# Mutating a nanobody against holo-[acyl-carrier-protein] synthase

A tyrosine near the end of a helix, with an aspartate one turn before it, was the landmark of this site on the target, bacterial holo-[acyl-carrier-protein] synthase. Every structure and change in binding described here was predicted, not measured.

Target sequence: MTNIGIDLVKISRIQHAVERWGDRFLKRVFSSQEIDYCYQKKGRAIYASLAARFAAKEAFIKAVSEHVQEPVSWKDCEIGILEGGKPTLLVSECFRKQLFDANLQVSLSHDGDYAIALVFLNIQSHK

Starting nanobody: QVQLQESGGGLVQAGGSLRLSCAASERSPLIFRVGWFRQAPGREREFLAQIRLITERTYYAESVKDRTTISRDNAKNTVYLEMNNLNADDTGIYFCAAATGGSGWRPSEYDYWGQGTQVTVSS

Each step mutated the incumbent, the best design up to that point. The first incumbent was the starting nanobody, which could not be placed reliably on the target.

Step 1. As a result of R52F+T55D+R57S+D111N, predicted affinity fell. The mutations removed two arginines and added an aspartate in CDR2, and neutralized an aspartate in CDR3. Neither design had a dependable pose to explain the loss.

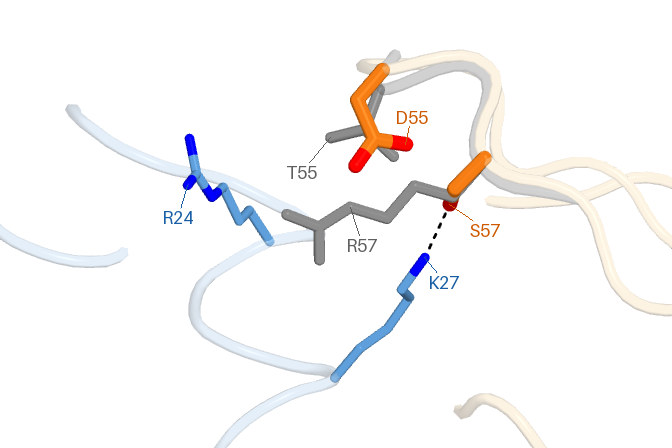
T55D and R57S near target Arg24 and Lys27, with the old binder overlaid on the new pose, old side chains gray, new ones orange and target residues blue. In every panel, a dashed line is a polar contact in that particular model; the text counts only contacts that most of the models share.

Step 2. T100L was likely a setback. Replacing a small polar CDR3 side chain with hydrophobic leucine left the binder's placement unresolved.

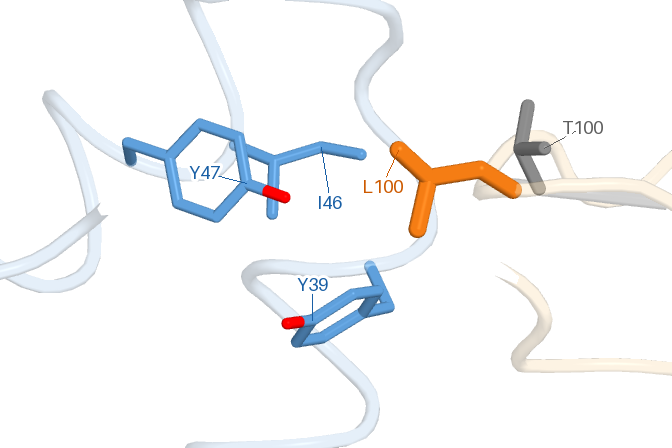
T100L with target Tyr39, Ile46 and Tyr47.

Step 3. G102Y appeared to impair modelled binding. A flexible CDR3 glycine became a bulky aromatic residue, but no trustworthy contacts showed why that hurt.

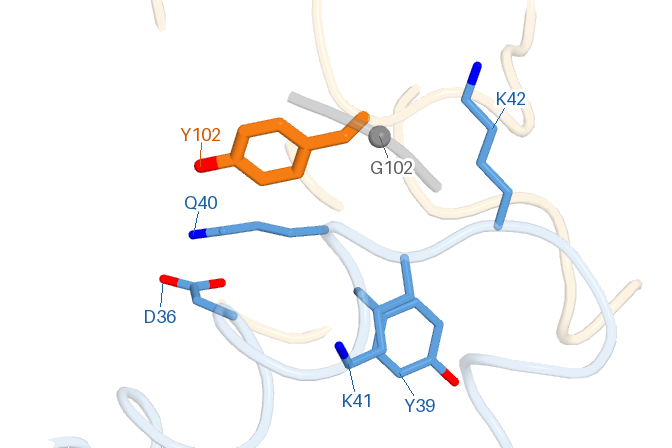
G102Y with target Tyr39, Gln40 and Lys41.

Step 4. With P29V+T100F, the binder was predicted to bind less tightly. Hydrophobic replacements in CDR1 and CDR3 produced no settled pose, and the starting nanobody remained the incumbent.

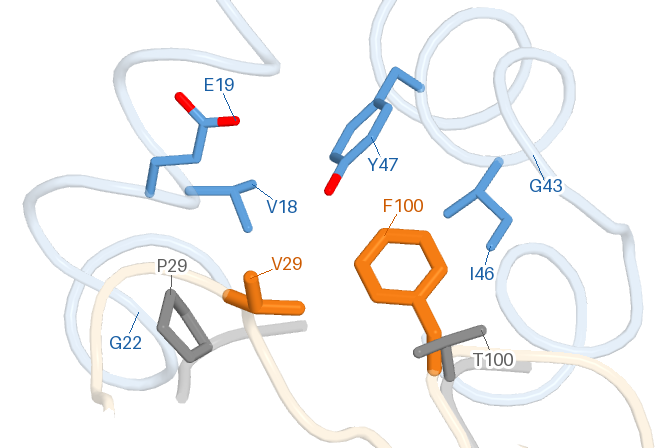
P29V+T100F with target Val18, Glu19, Ile46 and Tyr47.

Step 5. Judged against the incumbent, the F32A variant's predicted hold was far firmer. A credible pose emerged, with Ala32 in the binder's CDR1 resting against target Tyr39. Removing the phenyl ring may have let this version of the loop settle on the helix. F32A was carried forward.

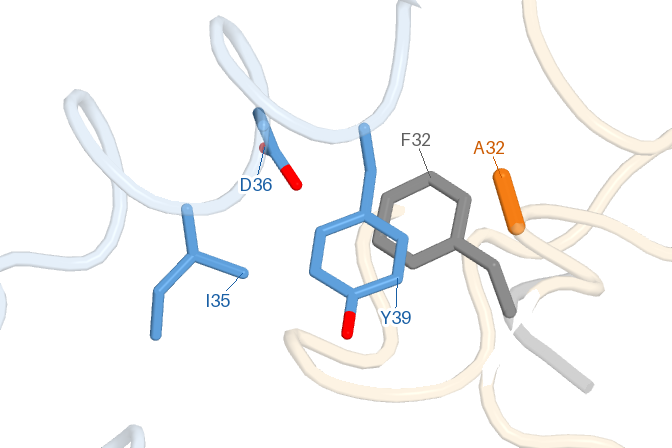
F32A with target Ile35, Asp36 and Tyr39.

Step 6. The S28T+L30Y change hurt predicted binding badly. In CDR1, Leu30 had lain against target Gly43 and Tyr47, whereas Tyr30 met Leu26 and Tyr39. Binder Thr28 grazed target Glu19, where serine had made no lasting contact. Binder Gly102 gained backbone hydrogen bonds, but Pro29 and Ile54 lost their contacts with target Tyr39, and Thr55 left target Ile35. Those losses may have outweighed the gains.

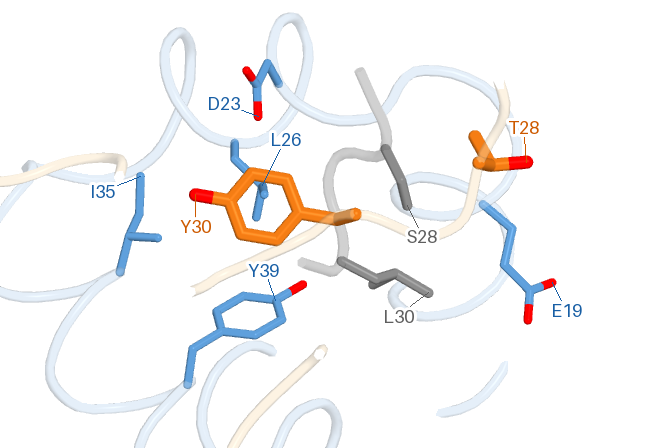
S28T+L30Y near target Glu19, Leu26 and Tyr39, with the old binder overlaid on the new pose.

Step 7. As a result of L30Y+A32Y+T55S+W105R, predicted affinity rose, giving a new incumbent. The pose shifted, and binder Tyr30 lay among target Val18, Gly22, Leu26 and Tyr39 while touching and hydrogen-bonding to Asp23. Binder Tyr32 kept alanine's contact with target Tyr39 and added a hydrogen bond to Asp36. In CDR2, Ser55 kept threonine's bond to that aspartate without its packing, while position 105 in CDR3 made no steady contact before or after. Binder Ile54 reached target Lys27, and binder Gly102 bonded to the target backbone. Since Tyr30 also appeared in step 6, its value may have depended on its companions, but no mutation could be credited alone.

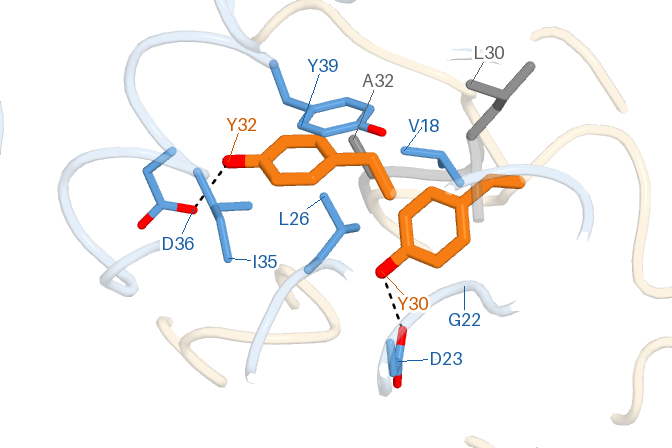
L30Y and A32Y near target Asp23, Asp36 and Tyr39, with the old binder overlaid on the new pose.

Step 8. Y30R+S55L+R57K+G102T was likely a major setback. No reliable pose remained. The binder had given up the Tyr30 ring, the Ser55 hydroxyl, the Arg57 that paired with target Asp36, and the flexibility of Gly102, so blame could not be apportioned.

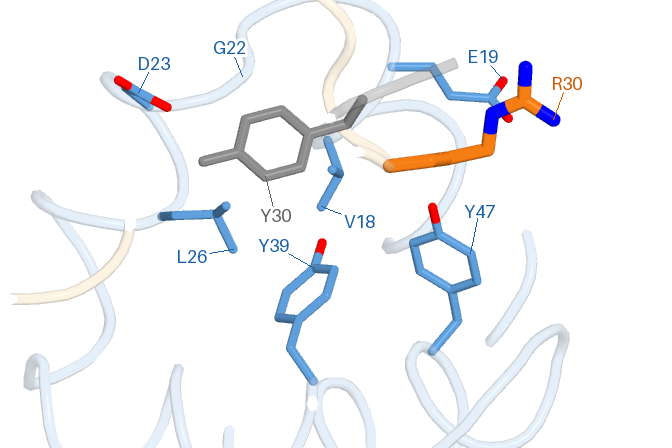
Y30R overlaid on the earlier pose, with target Asp23, Leu26 and Tyr39.

Step 9. Y30I appeared to impair modelled binding severely. Isoleucine still touched target Val18, Gly22 and Tyr39, but lost Leu26 and the hydrogen bond to Asp23. Hydrophobicity alone seemed insufficient here without tyrosine's reach and hydroxyl.

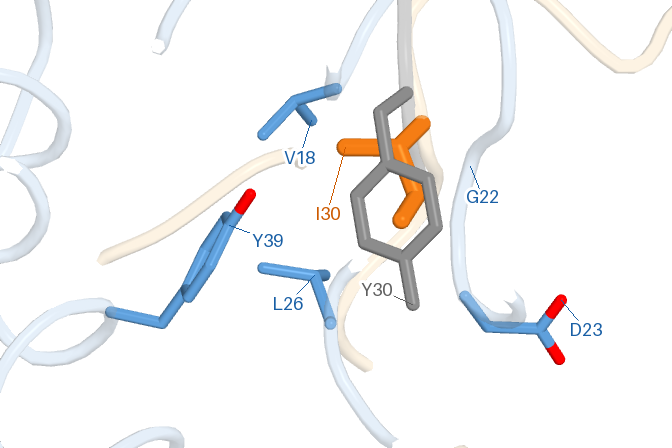
Y30I with target Val18, Gly22, Asp23, Leu26 and Tyr39.

Step 10. With I54R, the binder was expected to bind far less tightly. Ile54 in CDR2 had nestled against target Asp23, Leu26, Lys27 and Ile35, and with arginine the pose became uncertain. A long, positive side chain probably suited neither the hydrophobic residues nor the lysine.

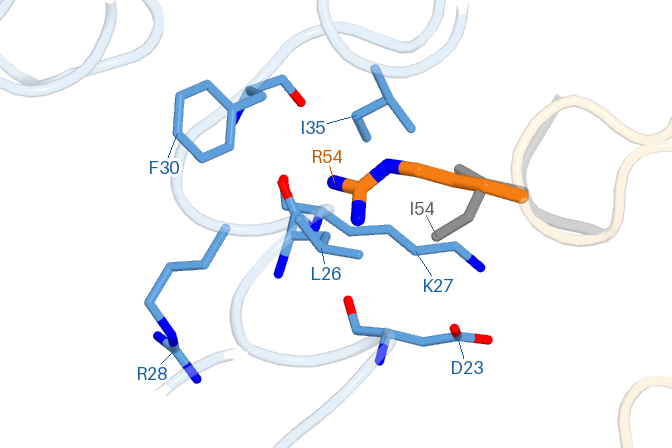
I54R overlaid on the earlier pose, with target Leu26, Lys27 and Ile35.

Step 11. Judged against the incumbent, the Y32R variant's computed hold was much looser. Binder Tyr32 had bonded to target Asp36 and leaned on Tyr39. Arginine could in principle pair with the aspartate, yet no convincing pose survived, suggesting that charge could not replace the ring's fit.

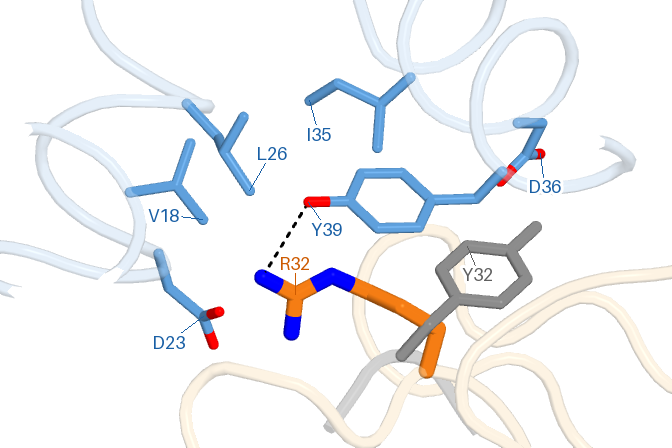
Y32R with target Ile35, Asp36 and Tyr39.

Step 12. The S28N+Y30L change hurt predicted binding. Binder Asn28 lost serine's faint contact with target Glu19, and Leu30 abandoned tyrosine's patch for target Tyr47. Binder Ile54 left target Leu26, while Gly102 traded its backbone partners for target Gln40. Losing the ring plausibly let the interface slide.

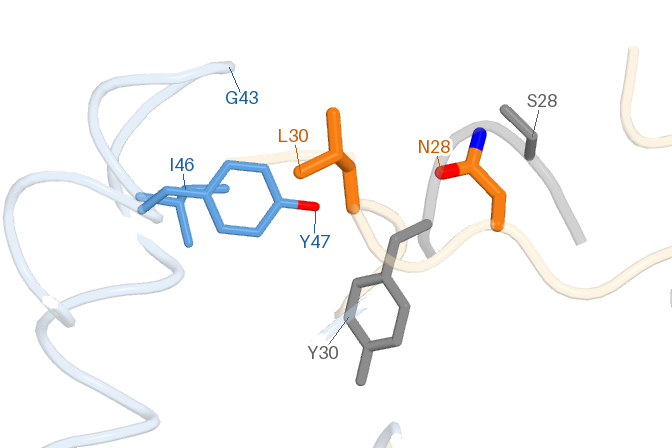
S28N+Y30L near target Gly43, Ile46 and Tyr47, with the old binder overlaid on the new pose.

Step 13. As a result of R27G+G101K, predicted affinity dropped sharply. Arg27 in CDR1 had only brushed target Arg20 and Trp21, as Gly101 in CDR3 had brushed Tyr39, Lys41 and Ile46. Such light contacts hardly explained the loss of a clear pose, though a lysine beside target Lys41 might have brought crowding or repulsion.

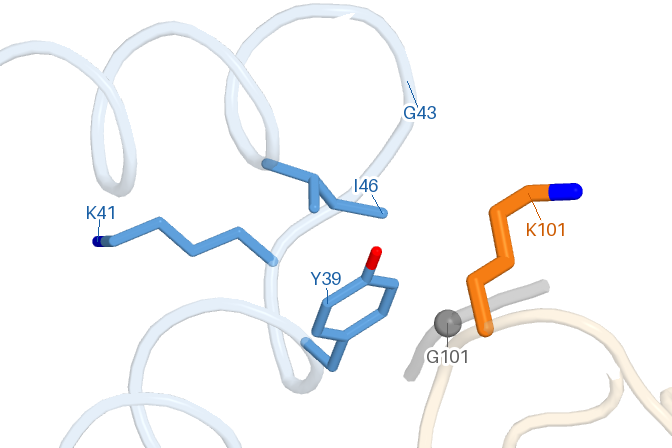
G101K with target Tyr39, Lys41 and Ile46.

Step 14. Y32L+R52L+R57S+A99S was likely a large setback. It removed three of the binder's links to target Asp36: the Tyr32 hydrogen bond and the salt bridges from Arg52 and Arg57. Ala99 in CDR3 had made no steady contact. The variant lacked a dependable pose, perhaps because the aspartate lost so many partners together.

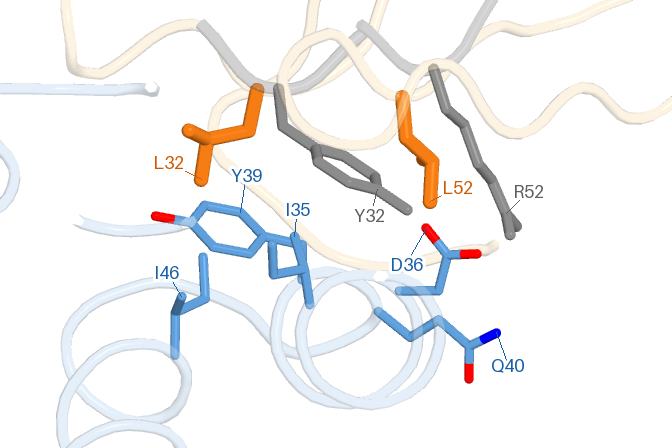
Y32L and R52L with target Asp36, Tyr39 and Gln40.

Step 15. G102V appeared to weaken modelled binding greatly. The backbone of binder Gly102 had hydrogen-bonded to the backbones of target Tyr39 and Lys41, whereas the valine variant could not be placed reliably. A branched side chain probably blocked that close approach or disfavored the loop's shape.

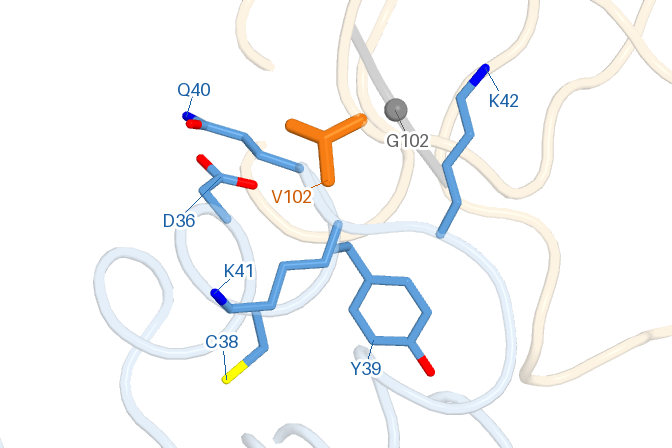
G102V overlaid on the earlier pose, with target Tyr39, Gln40 and Lys41.

Step 16. With R27Y+R52V+S55Y+G101D, the binder was predicted to bind much less tightly. Binder Arg52 and Ser55 had both engaged target Asp36, while Arg27 and Gly101 had only skimmed the surface. Bulk at position 55 or a side chain at 101 might have unsettled the pose, but the effects could not be separated.

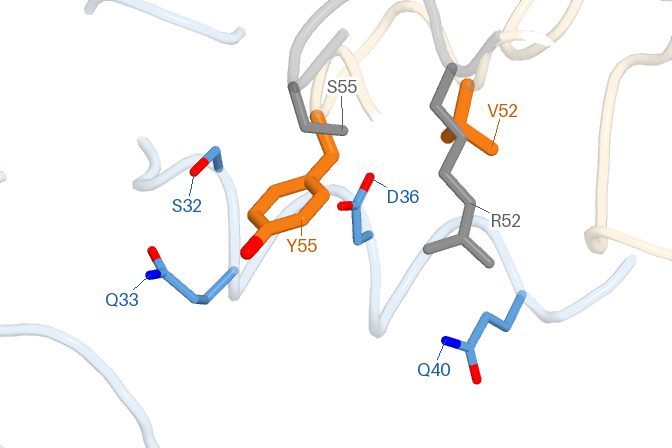
R52V and S55Y overlaid on the earlier pose, with target Ser32, Gln33 and Asp36.

Step 17. Judged against the incumbent, the R52A+R57K variant's predicted hold was firmer, and both mutations were kept. The two CDR2 salt bridges to target Asp36 dwindled to glancing contacts, and binder Tyr30 lost its packing against target Asp23 but kept the hydrogen bond. These contacts did not explain the gain. Possibly two arginines were costly to crowd around an aspartate already served by binder Tyr32 and Ser55.

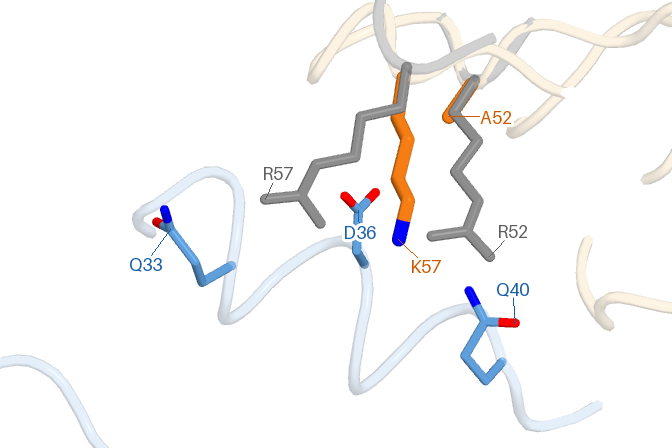
R52A+R57K with target Gln33, Asp36 and Gln40.

That variant was the best overall. It carried L30Y+F32Y+R52A+T55S+R57K+W105R, had a confidently modelled interface and was predicted to bind far better than the start.

Final sequence: QVQLQESGGGLVQAGGSLRLSCAASERSPYIYRVGWFRQAPGREREFLAQIALISEKTYYAESVKDRTTISRDNAKNTVYLEMNNLNADDTGIYFCAAATGGSGRRPSEYDYWGQGTQVTVSS

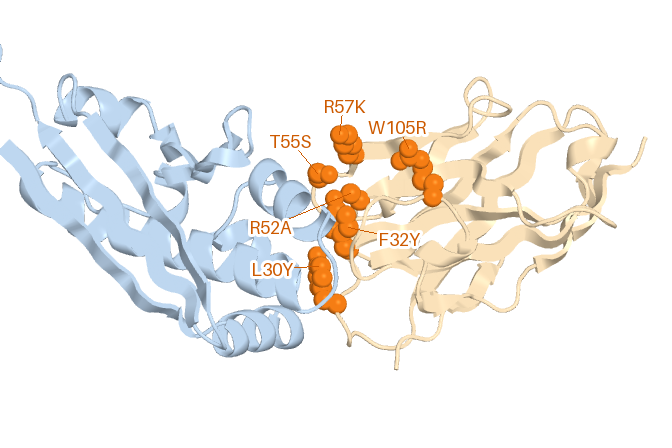
The final complex, with the target pale blue, the binder pale orange and side chains that differ from the start as orange spheres.

The predictions favored a binder that surrounded target Tyr39 and offered hydroxyls to the nearby aspartates. That meant tyrosines at binder positions 30 and 32, packing against Tyr39 and bonding to target Asp23 and Asp36 respectively. It also meant hydrophobic isoleucine at 54 against target Leu26 and Ile35, a small hydroxyl-bearing residue at 55 for Asp36, and glycine at 102 for backbone pairing. In the final model, binder Ser28 bonded to target Glu19, while framework Arg72 and CDR3 Glu109, neither ever mutated, formed salt bridges with target Asp23 and Lys42 respectively.

In this pose, the predictions disfavored aliphatic replacements for binder Tyr30, arginine at 32 or 54, and bulk at 102. Charged residues at 101 and large ones at 55 were also suspect, though tried only alongside other mutations. Around target Asp36, close fit and neutral hydrogen-bond donors appeared to matter more than salt bridges.